Reading a Greasy Groove with Charged Edges: A Two-Helix Binder on GrpE

Start with a phenylalanine. It sits on a helix of the target, bacterial GrpE, the nucleotide exchange factor that partners the chaperone DnaK, and it marks the greasy heart of the site we are looking at today. Everything I describe, structures and outcomes alike, is computed; nothing here has been measured.

Target, GrpE: MTKKEKTHPEVEEETQKTLSKEEELQEEIEKLKDKFLRTSAELENYRKRAEKEREETTKYAISTFARELLSVADNLRRAVESVPEKHDSPEKLLHSLMEGVEITEKELLSVFHKHSIEKIDPLGKPFDHHFHQAMFEQEDKDQPPGTVVHVLQVGYRLHGRLLRPALVGVVKGKKSDPIETP
Binder, starting design: GDDDEERLMAHLRRFMESMERLKREARSGSADDERLRRAIRDFLATLFALVAFLEELLRRQEEEERRQ

Here is the predicted structure of the unmutated complex.
């Protein structure tokens, strides 16, 4: 048992070299598989984190806006509830209510400004059924059909969500396509 | 979630629309008491609905934060 002859070292070396190369390629395949799995897991973790951060940001923005709206609305509600049941004058009650409404409107506009609410004032632009409500049609040879030529009331949107449509008058279409009313 | 935002926008829209109608009826100076009374009633209804929704929304969000 003491002797182990390596009578053909050249042949063994070639065989070992060939096997070593195959083993080297197989190790490279496994490394690539592991790298692929790690990269895929990392991508999924980034996706989950990005989604969670987006959700948290959205919840916070909505909560902040809702809290400020509640303060405005609740002040008016308390004022309305504090009106005495016995009243001398319906006119004084109406006057007090309208004063509260004016204050509430100013406070609402302040909250809108703080939260970057966008005005929709589309004079001279094409009618957009997502953000505009057509109240009437008008003939106008100088402008294309569907152009907004009157703005009766401006609209508002919050981050692309419609709060109130712009109420508009549009150029009458030449094809018998009437303006759809709600 | 997304339903809460949609519902908030719907409540806010109804409130703002009723407020504009009330202002219009009160400003007209028209002695049509029935239209003015209806505008007042509608405005108060949307106000109370908005307040109730906002209170519920904020209460639910506070409960969710405590569970986490």
């Amino acid at each position: 048992m003491t002797k182990k002859e390596k009578t053909h070292p050249e042949v063994e070396e070639e065989t070992q070299k060939t096997l070593s190369k195959e083993e080297e390629l197989q190790e490279e395949i496994e490394k690539l598989k592991d790298k692929f799995l790690r990269t895929s897991a990392e991508l999924e973790n980034y996706r989950k984190r990005a989604e969670k951060e987006r959700e948290e940001t959205t919840k916070y923005a909505i909560s902040t806006f809702a809290r400020e709206l509640l303060s405005v609305a609740d002040n008016l509600r308390r004022a309305v509830e504090s009106v005495p049941e016995k009243h001398d004058s319906p006119e004084k009650l109406l006057h007090s209510l309208m004063e509260g409404v004016e204050i509430t409107e100013k406070e609402l506009l302040s909250v809108f400004h703080k939260h970057s609410i966008e005005k929709i004032d589309p004079l001279g632009k094409p009618f957009d059924h997502h953000f505009h409500q057509a109240m009437f049609e008008q003939e106008d040879k100088d402008q294309p059909p569907g152009t907004v030529v009157h703005v009766l009331q401006v609209g508002y949107r919050l981050h692309g969500r419609l709060l109130r449509p712009a109420l508009v008058g549009v150029v009458k279409g030449k094809k018998s396509d009437p303006i759809e009313t709600p | 979630g997304d339903d809460d935002e949609e519902r908030l926008m719907a409540h806010l829209r109804r409130f703002m629309e009723s407020m504009e109608r009330l202002k219009r009826e009160a400003r007209s100076g028209s002695a049509d008491d029935e239209r003015l009374r209806r505008a007042i009633r509608d405005f108060l209804a949307t106000l109370f609905a908005l307040v109730a929704f906002l209170e519920e929304l904020l209460r639910r969000q506070e409960e969710e934060e405590r569970r986490q």

That phenylalanine is Phe112. Near it lie the target's Phe65, Leu69 and Leu163, and around this greasy patch sit charged residues: Lys59, Arg77, Glu105, Arg161 and Arg164. The binder lays two helices here. In the first, Leu12 reaches Phe65, Leu69, Phe112 and Leu163, while Glu20 pairs with Arg164. In the second, Leu47, Val51 and Leu54 line the target's helical face, and Glu64 pairs with Lys59. This starting design is our first reference. Each candidate changes two binder residues, and a change stays only if the candidate replaces the reference.

The first candidate carries the swaps E5L and L12F. Together they are predicted to impair binding severely. In the reference, Glu5 rests against the target's Ile62 and Leu12 sits among Phe65, Leu69, Phe112 and Leu163. The candidate's modelled pose is too uncertain to read new contacts from, so the cause stays open. The reference stands.

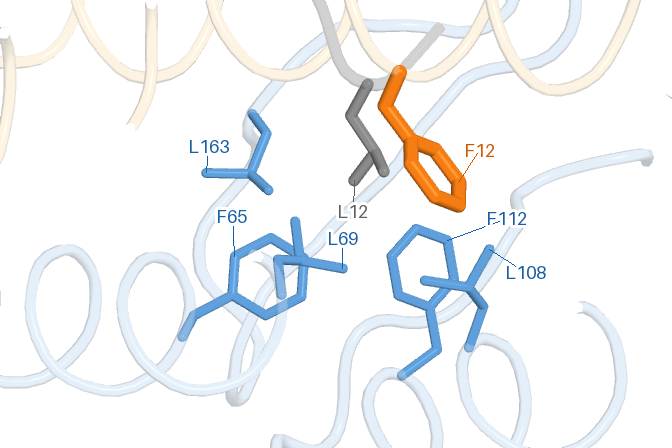
Close-up of L12F, with the old side chain gray, the new one orange, and target residues Phe65, Leu69, Leu108, Phe112 and Leu163 blue. Throughout, dashed lines are the polar contacts of just the one model drawn; only those that persist from model to model count as bonds in the text.

Next come M19F and E64D, and the pair is predicted to impair binding. Met19 touches Val101 and Glu105; Phe19 touches Glu105 and Leu108 instead, and the whole pose moves. At the other end, Asp64 loses the salt bridge Glu64 made with Lys59, perhaps because aspartate is one carbon shorter. The two effects can't be separated, and the reference is kept.

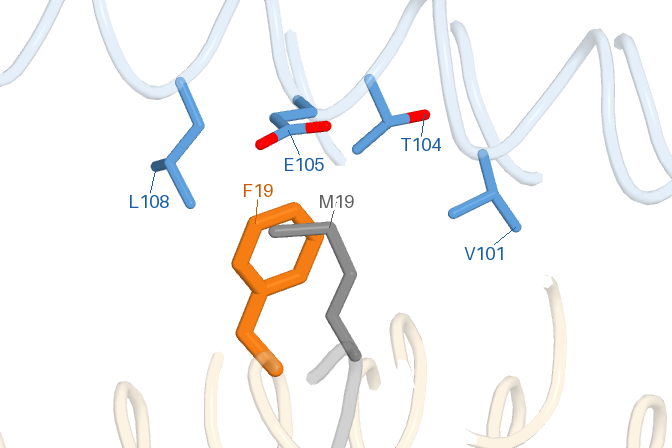
Close-up of M19F with target residues Val101, Thr104, Glu105 and Leu108.

Now M9Y with R13N. This candidate is predicted to improve binding, and it becomes the new reference, carrying both swaps. Met9 lay against Leu158 and Leu163; Tyr9 covers Phe65, Arg161 and Leu163. Arg13 only leaned on Leu163, whereas Asn13 hydrogen-bonds to that residue's backbone. A plausible reason is that the new side chains combine greasy contact with polar character at a mixed surface, though neither swap was tried alone.

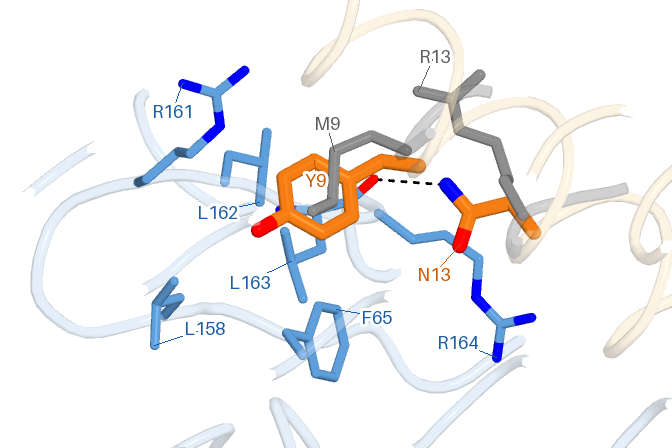
Close-up of M9Y and R13N with target residues Phe65, Leu158, Arg161, Leu162, Leu163 and Arg164.

On that reference, the next candidate makes E6L and L22I, which are predicted to impair binding. Glu6 had only a marginal contact with Arg161, and Leu6 has no lasting one. Ile22 still meets Met98, just as Leu22 did. Tyr9 also loses Phe65. Giving up a negative charge near an arginine may contribute, but these contacts don't settle the matter. Both swaps are dropped.

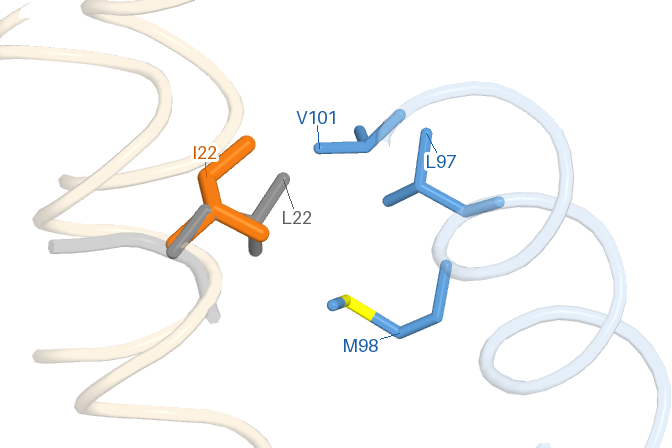
Close-up of L22I with target residues Leu97, Met98 and Val101.

E5D and L47I follow, and the prediction is a severe loss of binding. Glu5 has been touching Ile62 and pairing with Arg161; Asp5 keeps neither contact. Leu47 spans Ala73, Leu76 and Arg77, while Ile47 reaches Leu69 and Ala73. The pose shifts too. Aspartate's shorter reach could explain the lost salt bridge, but not how the damage divides between the swaps. The reference holds.

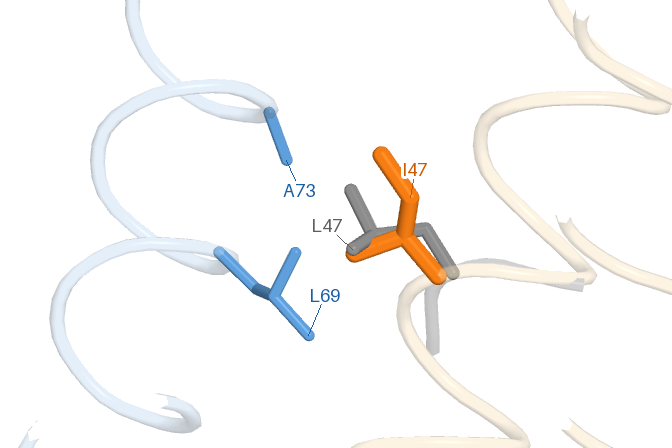
Close-up of L47I, the old binder laid onto the new pose, with target residues Leu69 and Ala73.

What about L58I and E65D? Predicted binding is essentially unchanged, so the reference stays. Leu58 sits over Ser63, Ala66 and Arg67; Ile58 keeps the last two and trades Ser63 for Leu70. Position 65 has no steady target contact with either acid. Isoleucine is as greasy as leucine and the same size, which may be why so little changes.

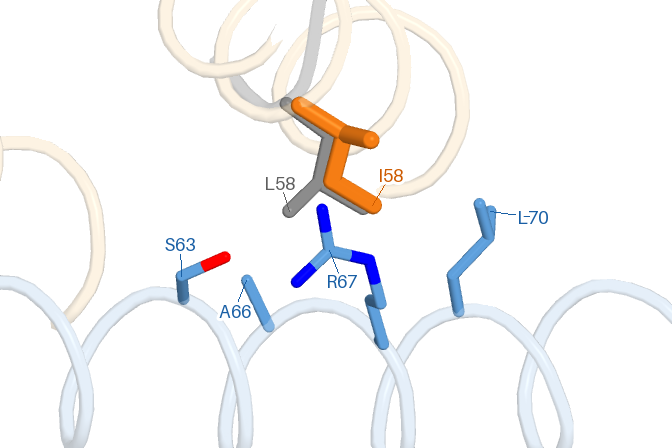
Close-up of L58I with target residues Ser63, Ala66, Arg67 and Leu70.

The following candidate combines A26S and L54E, and it is predicted to impair binding severely. Ser26 still touches Met98, as Ala26 did. Leu54 nestles against Ala66, Leu69 and Leu70; Glu54 keeps the first two and hydrogen-bonds to the backbone of Leu70. That bond probably doesn't repay the cost of placing a charge among greasy side chains. The reference is unchanged.

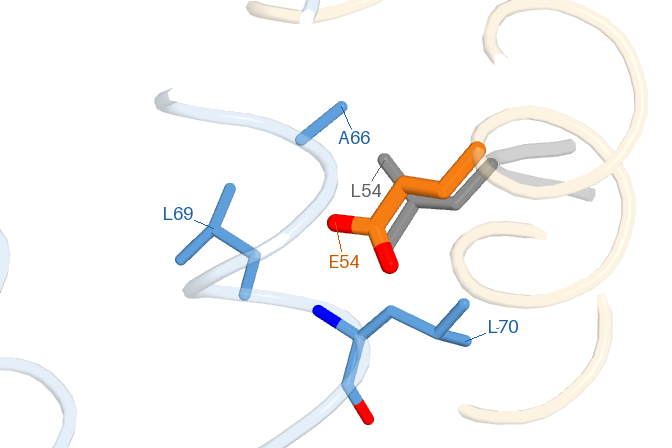
Close-up of L54E with target residues Ala66, Leu69 and Leu70.

Then E17S and V51I, predicted to improve binding. Both swaps enter the reference. Glu17 only grazed Gln153 and Arg164, while Ser17 hydrogen-bonds to Arg164. Ile51 touches the same residues as Val51 did: Leu70, Ala73 and Arg77. Isoleucine's extra carbon may fill that spot better, but the two contributions remain tangled.

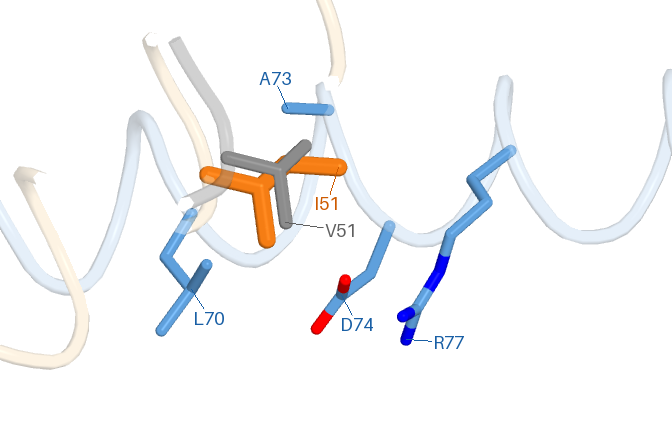
Close-up of V51I with target residues Leu70, Ala73, Asp74 and Arg77.

Consider E20R and L36F. Binding is predicted to be impaired severely, and the reference stays put. Glu20 pairs with Arg164; Arg20 finds no steady partner. Phe36 meets Leu94, just as Leu36 did. The likeliest trouble is charge, since an arginine now faces an arginine, though L36F came along and can't be cleared.

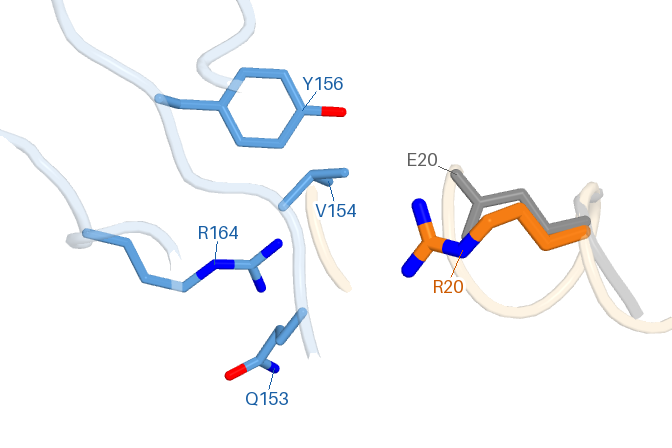
Close-up of E20R with target residues Gln153, Val154, Tyr156 and Arg164.

F48Y and L57F come next. This candidate is predicted to improve binding, and both swaps are carried forward. Tyr48 still covers Arg77, as Phe48 did, and adds a hydrogen bond to Glu81. Leu57 made only slight contact with Ile62 and Ala66, and Phe57 rests firmly on both. A larger greasy side chain plausibly covers more of that surface, but the gain belongs to the pair.

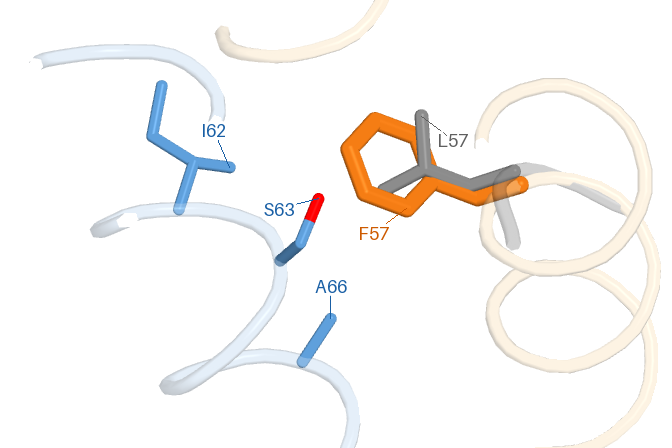
Close-up of L57F with target residues Ile62, Ser63 and Ala66.

With that reference in place, we try Y9H and E64D, a pair predicted to impair binding. His9 still touches Arg161 and Leu163, and even gains a hydrogen bond to the backbone of Leu162. Asp64, however, again lacks the salt bridge to Lys59. That missing charge pairing is a reasonable suspect, with the histidine's share unknown. The reference remains.

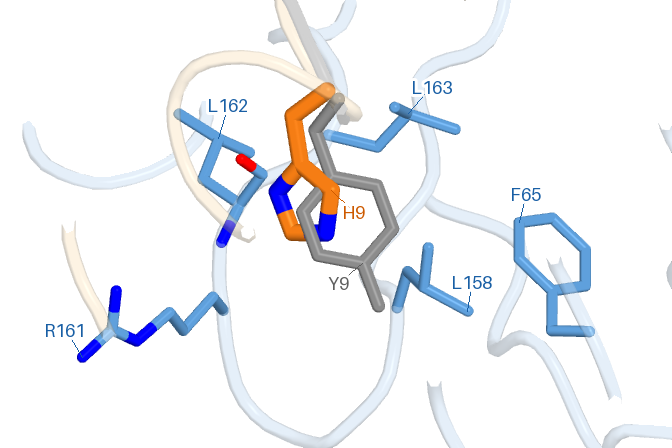
Close-up of Y9H with target residues Phe65, Leu158, Arg161, Leu162 and Leu163.

L12F returns, this time beside N13Y, and the candidate is predicted to impair binding. Phe12 touches Phe65, Leu69 and Phe112, exactly as Leu12 does. Tyr13 keeps the hydrogen bond to Leu163's backbone and adds Tyr156. Neighbors pay, though: Leu8 loses Phe65 and Tyr9 loses Arg161. Perhaps the bulkier side chains crowd them. Neither swap is kept.

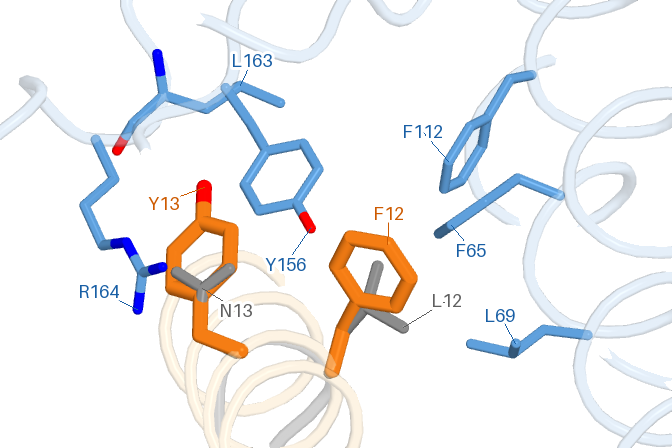
Close-up of L12F and N13Y with target residues Phe65, Leu69, Phe112, Tyr156, Leu163 and Arg164.

K23R joins L54E in the next candidate, which is predicted to impair binding severely. In the reference, Lys23 pairs with Glu105 and touches Met98 and Val101, while Leu54 fills its greasy pocket. The new pose is too uncertain to interpret, so I offer no contact-based reason. The reference survives.

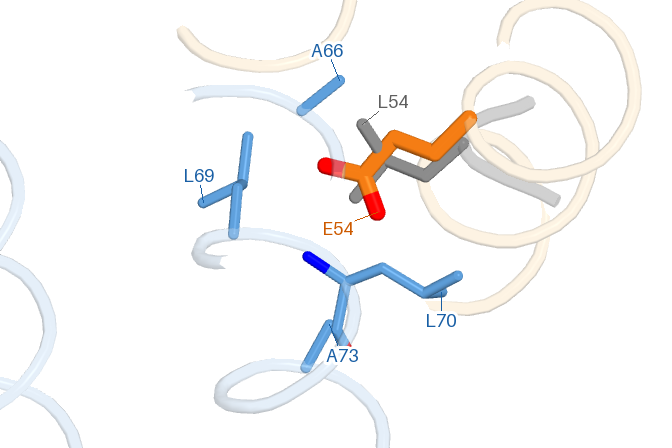
Close-up of L54E with target residues Ala66, Leu69, Leu70 and Ala73.

Here L54E is paired with E20D, and again binding is predicted to be impaired severely. Asp20 keeps the salt bridge to Arg164 but now sits close to Glu105, a like charge. Glu54 touches Leu69 and Leu70, hydrogen-bonds to Leu70's backbone, and loses Ala66. A charge in a greasy setting is once more the plain suspicion. Both swaps are dropped.

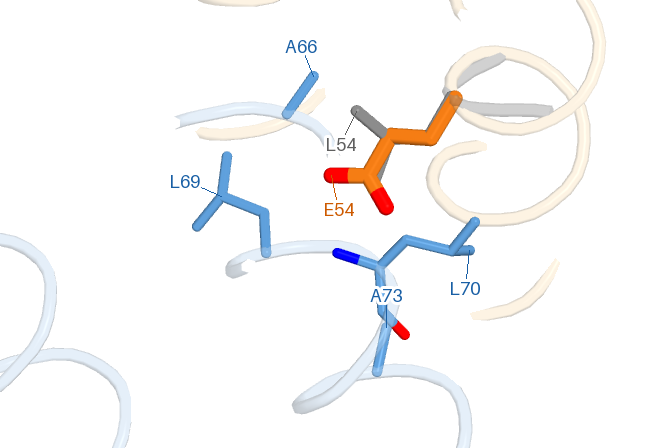
Close-up of L54E with target residues Ala66, Leu69, Leu70 and Ala73.

Y9Q and E62V make up the next candidate, and they are predicted to impair binding. Tyr9 covers Arg161 and Leu163; Gln9 reaches only Leu163. Position 62 has no steady target contact before or after. Losing the aromatic ring's coverage fits the result, although E62V isn't excluded. The reference is retained.

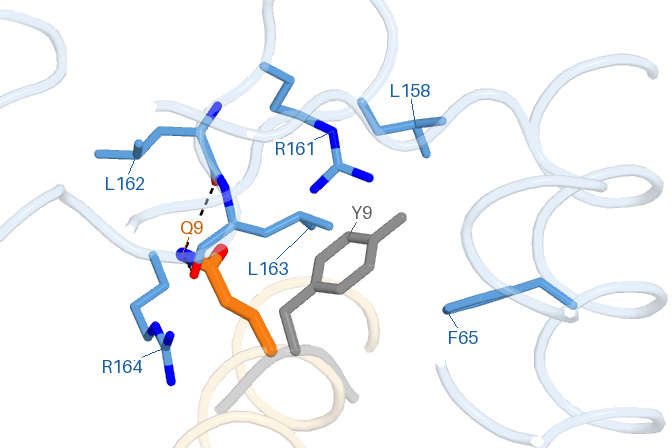
Close-up of Y9Q with target residues Phe65, Leu158, Arg161, Leu162, Leu163 and Arg164.

That was the last candidate. The overall best is the reference carrying M9Y, R13N, E17S, V51I, F48Y and L57F, and it is predicted to bind far better than the starting design.

Final binder: GDDDEERLYAHLNRFMSSMERLKREARSGSADDERLRRAIRDFLATLYALIAFLEEFLRRQEEEERRQ

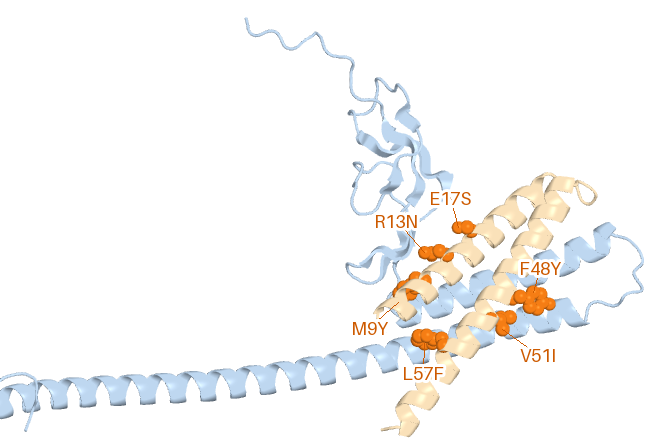
The whole final complex, target pale blue and binder pale orange, with the side chains that differ from the start as orange spheres.

So what does this target want? The predictions favor greasy side chains along the second helix: Leu47, Ile51, Leu54 and Phe57 against the target's Ile62, Ala66, Leu69, Leu70 and Ala73. Position 58 seems to accept leucine or isoleucine. Glutamate at 54 is the clearest thing to avoid, for it appears in three severe losses with three different partners, though never alone.

On the first helix, they favor leucine at 12, tyrosine at 9 over methionine, histidine or glutamine, and small polar residues at 13 and 17, near Leu163, Gln153 and Arg164. Tyrosine at 48 suits Arg77 and Glu81. At the charged edges, they favor glutamate at 5, 20 and 64, facing Arg161, Arg164 and Lys59; shortening these to aspartate, or putting arginine at 20, always came with a predicted loss. Since every candidate paired two swaps, treat these as strong hints, best tested one swap at a time.